Target: Bro-N domain-containing protein (bacterial)

Target sequence: MVDKPNKLIVFQSKEIRRIWHEDEWYYSVVDIVAALTDSTNPRDYWYKMKIRVKEEDGFEPSTVCRQLKVEAPDGKMRATDCSNTEGVLRIIQ

Starting nanobody (numbered sequentially, not by an antibody scheme): QVQLVESGGGLVQAEGSLRLSCLVSGDVRYLTDIGWYRQAPGKQREFVARIRLLEPIEYADSVRGRFTISKDNSKKTLYLQMGSLQPEDTAVYYCRLGGYGDYWGQGTQVTVSS

Here is the predicted structure of the unmutated complex.
């Protein structure tokens, strides 16, 4: 039986969606970006961040991300970029 | 090059308050593993408080309820609000940044008189 653990945590006053995948927590990268940057358009910020990290560091963020379904604001489950803590650190540091 | 500079230390009477600051400069975009440590004379350096990405804020038991750690992302600054200070809080307080590197500030002296 798969438990349904808390899919939503608060980090730096922002809600972060998460999903249990491959025996660890994966977090919505857009939600993390929103919390770290206070961007009014975190999806656009994440898109530009992916390009910049690839161009500047030669690191492709998709290698540490998974397309996992999390609950969207309308209540529907939609795939989005998710990563574990190590992957997020790899992307933003 | 990453640099951490602490400030806000000084002499304060028991039950007083101080606010420490740590300014992070250099090639650092986000403060994802940052905290405060302290070292009293003749003692080992000890953990005080820490903010880590996606973790609850951590406090040493000896300061829980009296100290509050916080940060300002836009200013790249870490804070420690210290209240109900006691003489045993006297120490040099250090800011530490973790992650892909391990960086320490020079420390700031806090002295609590009875």
């Amino acid at each position: 039986m798969v438990d349904k653990p808390n899919k939503l945590i608060v980090f730096q006053s922002k809600e972060i969606r998460r999903i249990w995948h491959e025996d660890e927590w994966y977090y919505s990268v857009v939600d993390i970006v929103a919390a770290l940057t206070d961007s009014t358009n975190p999806r656009d910020y994440w898109y530009k961040m992916k390009i910049r990290v690839k161009e500047e560091d030669g690191f492709e963020p998709s290698t540490v991300c998974r397309q996992l379904k999390v609950e969207a604001p309308d209540g529907k489950m939609r795939a989005t970029d998710c990563s574990n803590t190590e992957g997020v650190l790899r992307i933003i540091q | 090059q990453v640099q951490l500079v602490e400030s806000g230390g000084g002499l304060v009477q028991a039950e007083g308050s101080l606010r420490l600051s740590c300014l992070v400069s250099g090639d650092v975009r986000y403060l994802t593993d940052i905290g405060w440590y302290r070292q009293a004379p003749g003692k080992q350096r000890e953990f005080v408080a820490r903010i880590r990405l996606l973790e609850p804020i951590e406090y040493a038991d000896s300061v829980r309820g009296r100290f509050t750690i916080s940060k300002d992302n836009s200013k790249k600054t870490l804070y420690l609000q210290m209240g109900s200070l006691q003489p045993e809080d006297t120490a040099v307080y250090y800011c530490r940044l973790g992650g892909y590197g391990d960086y320490w500030g020079q420390g700031t002296q806090v002295t609590v008189s009875s």

All structures and binding outcomes described here were computed, and none was measured.

## Design 1: T32L, L53R, Y100T

Against the starting nanobody, the first incumbent, T32L, L53R and Y100T were predicted to give a poorer binder and were not kept. Binder Thr32 (CDR1) had hydrogen-bonded to target Gln93, which binder Tyr100 (CDR3) also touched, while binder Leu53 (CDR2) had rested against target Phe11, Val88 and Leu89. The variant could not be placed reliably. Arginine probably suited that nonpolar patch badly, although its effect was not isolated.

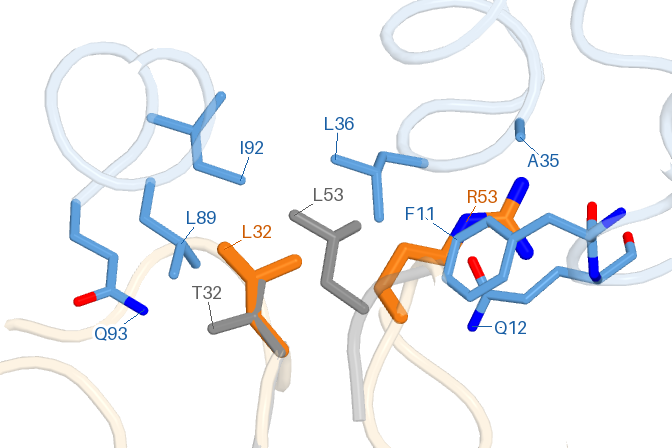
L53R and T32L overlaid on the incumbent's pose near target Phe11, Leu89 and Gln93, with old side chains gray, new ones orange and target residues blue. Dashes in these pictures mark polar contacts in a single prediction; the text goes by what most predictions agree on, which may be fewer bonds.

## Design 2: Y30K, L54Q

Calculations for Y30K with L54Q gave weaker binding, so the incumbent stayed. Binder Tyr30 (CDR1) had lain against target Leu36, Thr37, Met49 and Ile92 and hydrogen-bonded to target Tyr45. Binder Leu54 (CDR2) had contacted target Tyr27 and Ile32. No dependable pose emerged, plausibly because both mutations put strongly hydrated groups against largely hydrophobic surfaces.

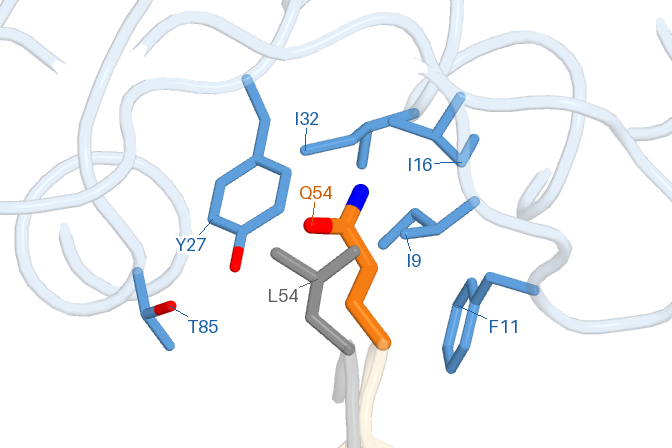
L54Q overlaid on the incumbent's pose near target Tyr27 and Ile32.

## Design 3: Y30H, T32M, L54A

Checked in silico, Y30H, T32M and L54A looked like a downgrade and were dropped. The binding mode was uncertain. Histidine offered a smaller, more polar ring to target Leu36 and Met49, and alanine lacked leucine's reach toward target Tyr27 and Ile32. Either could have cost packing, and the effect of methionine could not be separated.

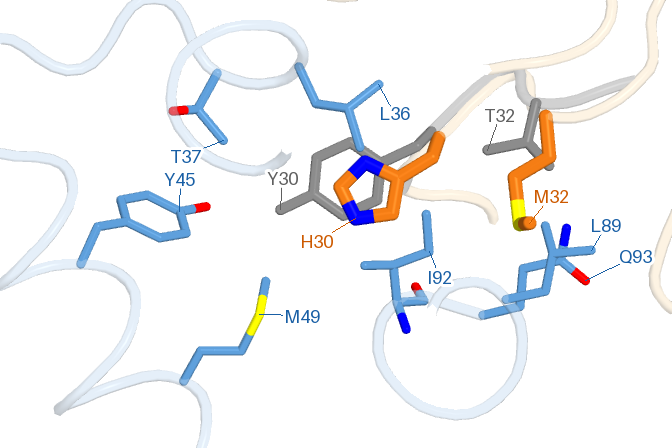
Y30H and T32M overlaid on the incumbent's pose near target Leu36, Tyr45 and Ile92.

## Design 4: T32D, G99S, Y100D

Carrying T32D, G99S and Y100D, the binder was impaired in predicted binding, and the incumbent remained. All the replaced residues had bordered target Gln93, though binder Gly99 (CDR3) only grazed it. The variant had no trustworthy pose. Aspartate at binder position 32 may have been costly to bury where threonine had met target Leu89 and Ile92.

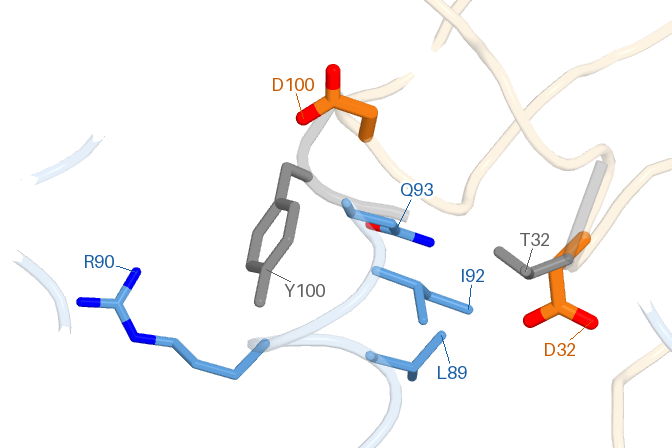
T32D and Y100D overlaid on the incumbent's pose near target Leu89, Ile92 and Gln93.

## Design 5: Y30L, L54Y

Y30L with L54Y weakened modelled binding and was set aside. The exchange removed the ring and hydroxyl facing target Tyr45 and introduced a bulky ring at the position facing target Tyr27 and Ile32. No convincing complex resulted. Since the binder's composition was unchanged, the shape of the side chain at each site appeared to matter.

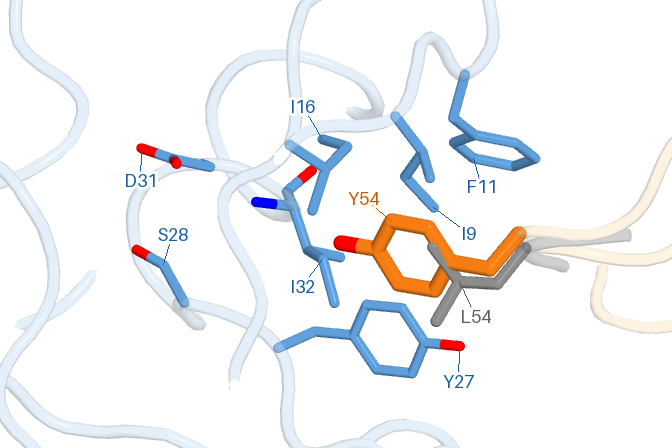
L54Y overlaid on the incumbent's pose near target Phe11, Tyr27 and Ile32.

## Design 6: R29H, T32L, R52I

Against the incumbent, R29H, T32L and R52I were predicted to leave binding about the same and were not adopted. R29H (CDR1) removed a positive charge from beside target Arg52. Binder Leu32 contacted target Leu36, Leu89, Ile92 and Gln93, and backbone hydrogen bonds linked binder Leu32, Asp33 and Gly98 to that glutamine. The binder's own position 52 (CDR2) stayed peripheral, and binder Asp33 replaced Leu53 against target Leu89. The contacts did not explain the lack of gain, but leucine seemed tolerable at binder position 32.

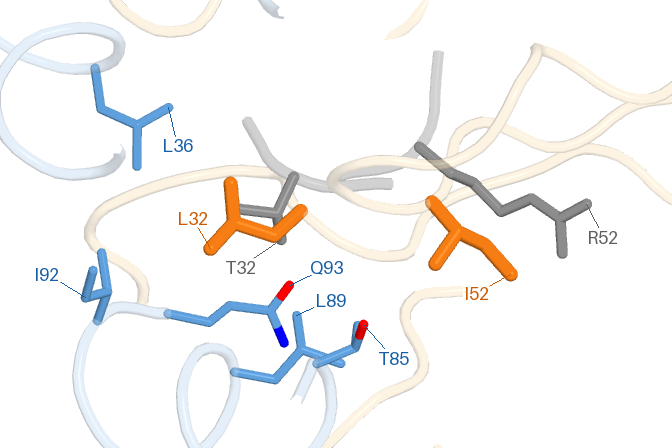
T32L and R52I with target Leu36, Thr85, Leu89, Ile92 and Gln93.

## Design 7: R29K, T32L, L54G

The computed result for R29K, T32L and L54G was weaker binding, and the starting design remained the incumbent. The pose was unresolved. Lysine preserved the positive charge that had lain near target Arg52, while glycine removed the side chain that had met target Tyr27 and Ile32. Because T32L had been tolerated in design 6, L54G was the likeliest cause.

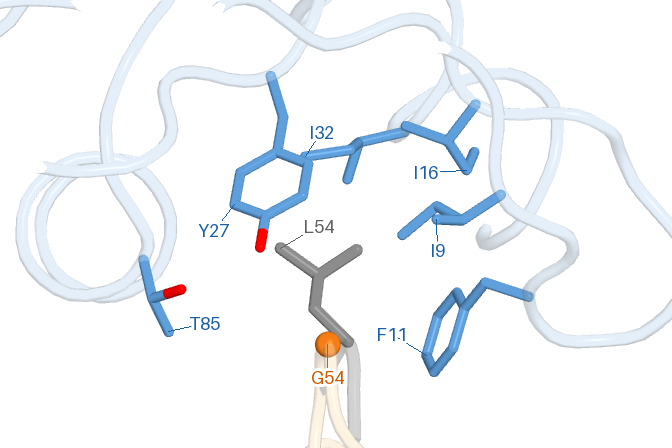
L54G overlaid on the incumbent's pose near target Tyr27 and Ile32.

## Design 8: R29Q, L54M, Y100N

Assessed in silico, R29Q, L54M and Y100N looked like an upgrade, and this design became the incumbent. Binder Met54 kept leucine's contacts and also reached target Thr85 and Val88, suggesting that a longer, flexible chain filled the site better. Binder Gln29 removed the like-charge pairing with target Arg52, and binder Asn100 made no persistent contact.

The pose also shifted. Binder Leu53 traded target Leu89 for Ile32, binder Asn73 hydrogen-bonded to the backbone of target Ala35, and binder Asp72 approached the similarly charged target Asp38. No single mutation could be credited.

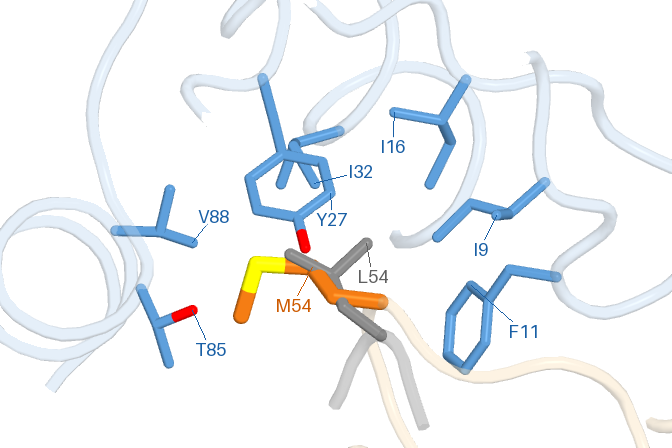
L54M with target Tyr27, Ile32, Thr85 and Val88.

## Design 9: Y30K, L31V, T32G

With Y30K, L31V and T32G, the binder was severely impaired in predicted binding, and none was retained. In CDR1, Tyr30 had covered target Leu36, Met49 and Ile92, whereas binder Thr32 had only brushed the target and binder Leu31 had made no lasting contact. The variant was not placed with confidence. Exchanging the ring for a charge, as in design 2, was the most plausible cause.

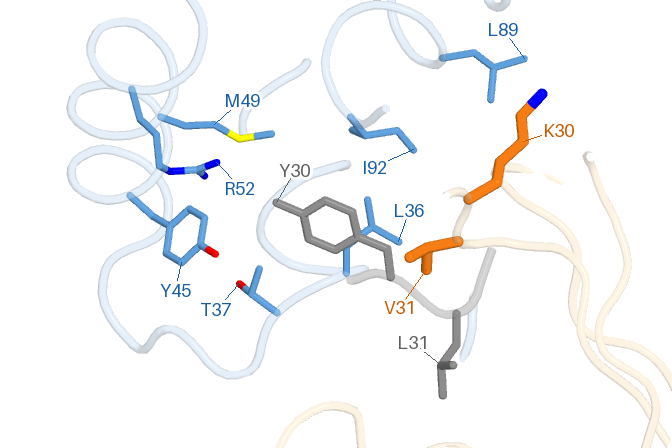
Y30K and L31V overlaid on the incumbent's pose near target Leu36, Met49 and Ile92.

## Design 10: L31D

L31D alone greatly weakened predicted binding and was discarded. The variant lacked a reliable pose, yet binder Leu31 had held no steady contact to lose, so contacts did not explain the result. A charge here may have disturbed CDR1 between the target-facing residues 30 and 32.

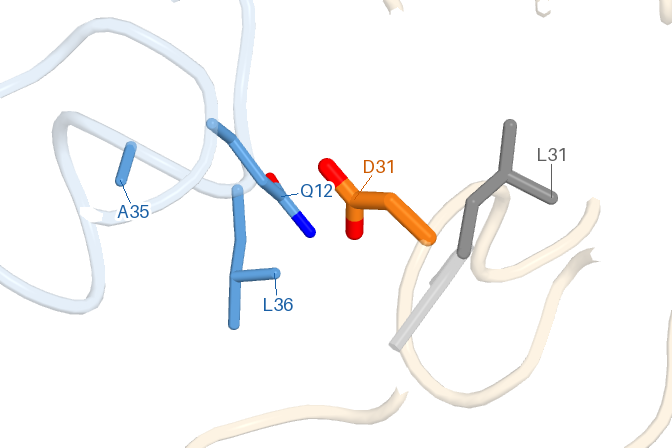
L31D with target Gln12, Ala35 and Leu36.

## Design 11: T32V, L53K

Relative to the incumbent, T32V and L53K were predicted to give a far poorer binder and were rejected. No binding mode was well defined. Valine was close in size to the lightly engaged threonine, but lysine brought a charge where binder Leu53 had sat against target Ile32 and Leu36. Together with design 1, this suggested that the patch disfavored positive side chains.

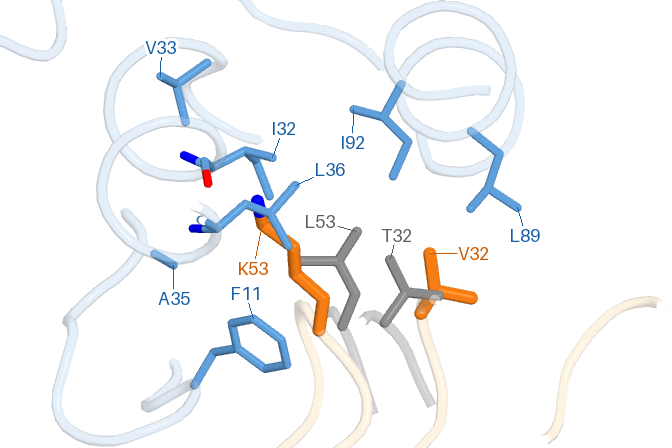
L53K and T32V overlaid on the incumbent's pose near target Ile32, Leu36 and Ile92.

## Design 12: Q29E, L53Y

Calculations for Q29E with L53Y gave much weaker binding, leaving the incumbent in place. Glutamate might have attracted target Arg52, which binder Gln29 had skimmed, but there was no credible pose to show this. Tyrosine may have been too bulky for leucine's place against target Ile32 and Leu36, although either mutation could have been responsible.

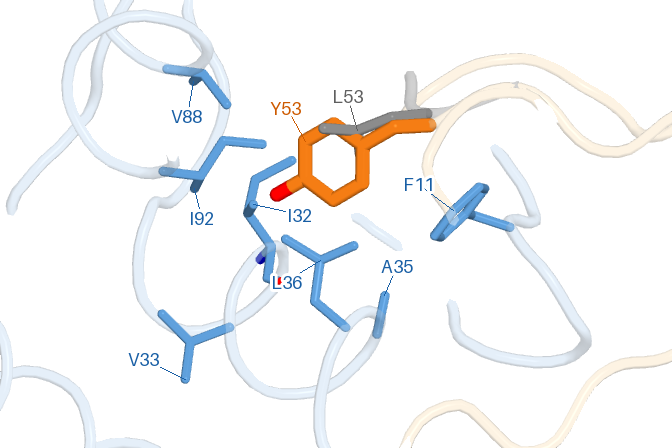
L53Y overlaid on the incumbent's pose near target Phe11, Ile32 and Leu36.

## Design 13: Q29R, T32W, N100R

Examined in silico, Q29R, T32W and N100R appeared to be an upgrade and were carried forward. Binder Trp32 laid its broad ring against target Leu89 and Ile92, probably burying more nonpolar surface than threonine had. Binder Arg29 again lay beside target Arg52, but now formed a salt bridge with target Glu56 that may have offset the repulsion. Binder Arg100 reached target Gln93, and binder Tyr30 gained contact with target Thr37 and a hydrogen bond to target Arg52. The individual contributions were not resolved.

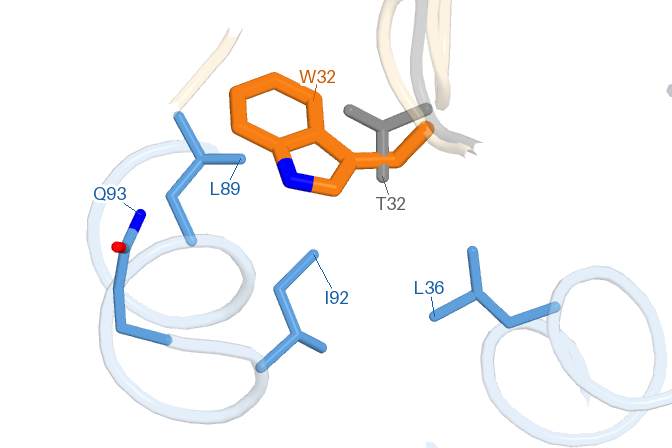
T32W with target Leu36, Leu89, Ile92 and Gln93.

## Design 14: L31V

Carrying L31V alone, the binder was improved in predicted binding and became the incumbent. Binder Val31 only brushed target Phe11, Gln12 and Leu36, but its neighbors' contacts changed. Binder Tyr30 exchanged packing against target Leu36 for a hydrogen bond between their backbones, binder Trp32 gained target Leu36 and Gln93, and binder Arg29 disengaged from target Arg52. The smaller, still nonpolar side chain may have let CDR1 settle better, a benefit presumably masked in design 9.

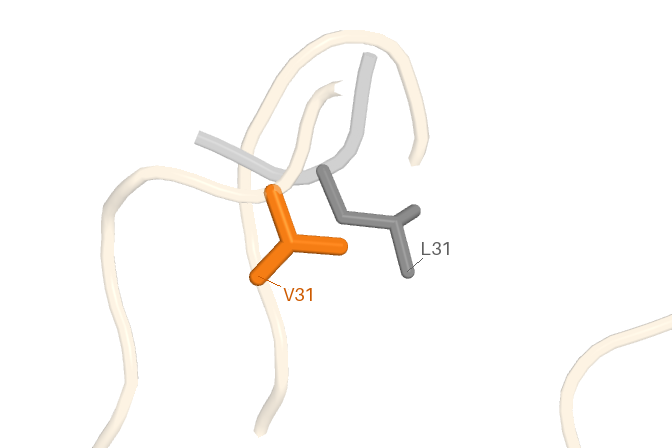
L31V, with no target residue near enough to be drawn.

## Design 15: Y30F, M54L, G98A

Y30F, M54L and G98A weakened computed binding and were not kept. In a shifted pose, binder Phe30 packed broadly but lacked tyrosine's hydrogen bonds to target Leu36 and Tyr45. Binder Leu54 kept target Tyr27 and Ile32 but lost methionine's reach to target Thr85, Val88 and Leu89. Binder Ile51 and Leu53 lost target Phe11 and Ile32, respectively, and binder position 98 (CDR3) remained disengaged. Reduced CDR2 packing was a likely explanation.

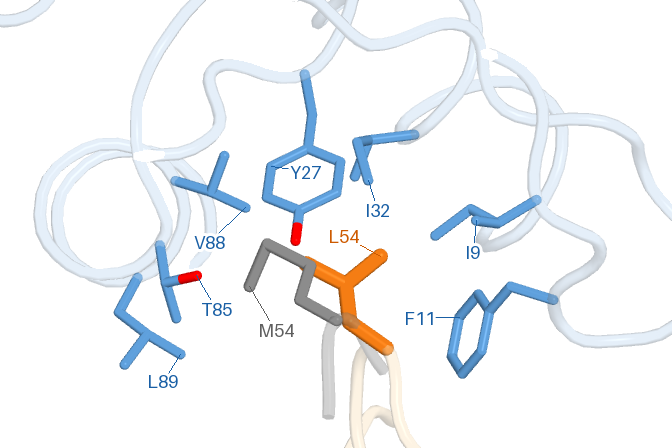
M54L with target Tyr27, Ile32, Thr85, Val88 and Leu89.

## Design 16: V28T, Y30F

Against the incumbent, V28T and Y30F were predicted to give a better binder, and both were adopted. Binder Phe30 gave up the hydrogen bond to target Tyr45 but kept the backbone bond to target Leu36, and it nestled against target Leu36, Thr37, Tyr45, Met49 and Ile92. Losing the hydroxyl probably let the ring sit more closely. Binder Thr28 (CDR1) gained only a glancing contact with target Leu36, though it may have contributed. The result pointed to M54L or G98A as the liability in design 15.

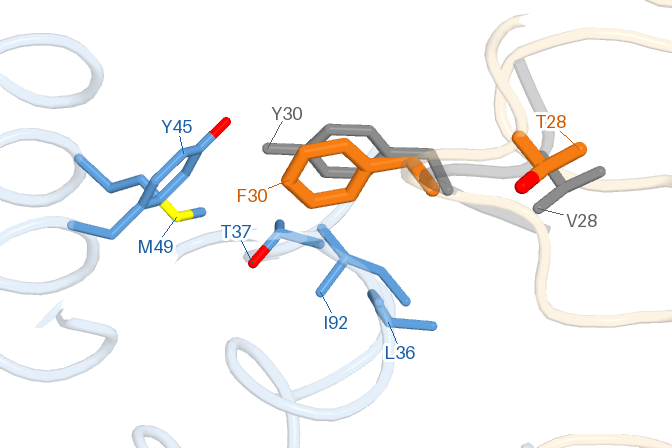
Y30F and V28T with target Leu36, Thr37, Tyr45, Met49 and Ile92.

## Design 17: F30S

The computed result for F30S was far weaker binding, and phenylalanine was retained. The variant could not be positioned reliably. Small, polar serine presumably could not cover the surface around target Leu36, Tyr45, Met49 and Ile92, and this single mutation gave the clearest evidence that the ring mattered.

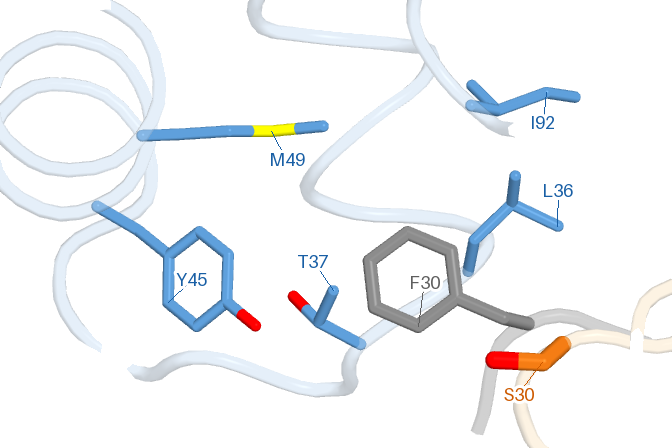
F30S overlaid on the incumbent's pose near target Leu36, Tyr45 and Met49.

## Final design and target preferences

Design 16 was the best overall and was predicted to bind far better than the start. It carried V28T, Y30F, L31V, T32W, L54M and Y100R, with binder position 29 restored to arginine.

Final sequence: QVQLVESGGGLVQAEGSLRLSCLVSGDTRFVWDIGWYRQAPGKQREFVARIRLMEPIEYADSVRGRFTISKDNSKKTLYLQMGSLQPEDTAVYYCRLGGRGDYWGQGTQVTVSS

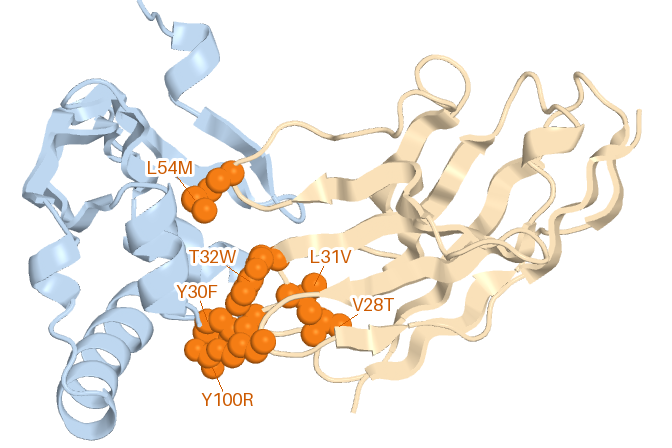
The whole final complex, with the target pale blue, the binder pale orange and side chains differing from the start as orange spheres.

The final interface was modelled with confidence, and the predictions favored hydrophobic packing from CDR1 and CDR2. In CDR1, they preferred phenylalanine at position 30 against target Leu36, Tyr45, Met49 and Ile92, and tryptophan at binder position 32 against target Leu36, Ile92 and Gln93, with a compact valine between them. In CDR2, they preferred Leu53 against target Phe11, Ile32 and Leu36, and the binder's flexible Met54 spanning target Tyr27, Ile32, Thr85, Val88 and Leu89. Polar contacts completed the site: binder framework residues Lys71 and Asn73 hydrogen-bonded to the target's Gln12–Ser13 loop, and binder Arg100 to the backbone of target Ile92.

The predictions most directly disfavored serine at binder position 30 and aspartate at 31. Less certainly, since these mutations came in combinations, they argued against lysine, histidine or leucine at 30, aspartate or glycine at 32, a positive charge or large ring at 53, and short, polar or aromatic side chains at 54.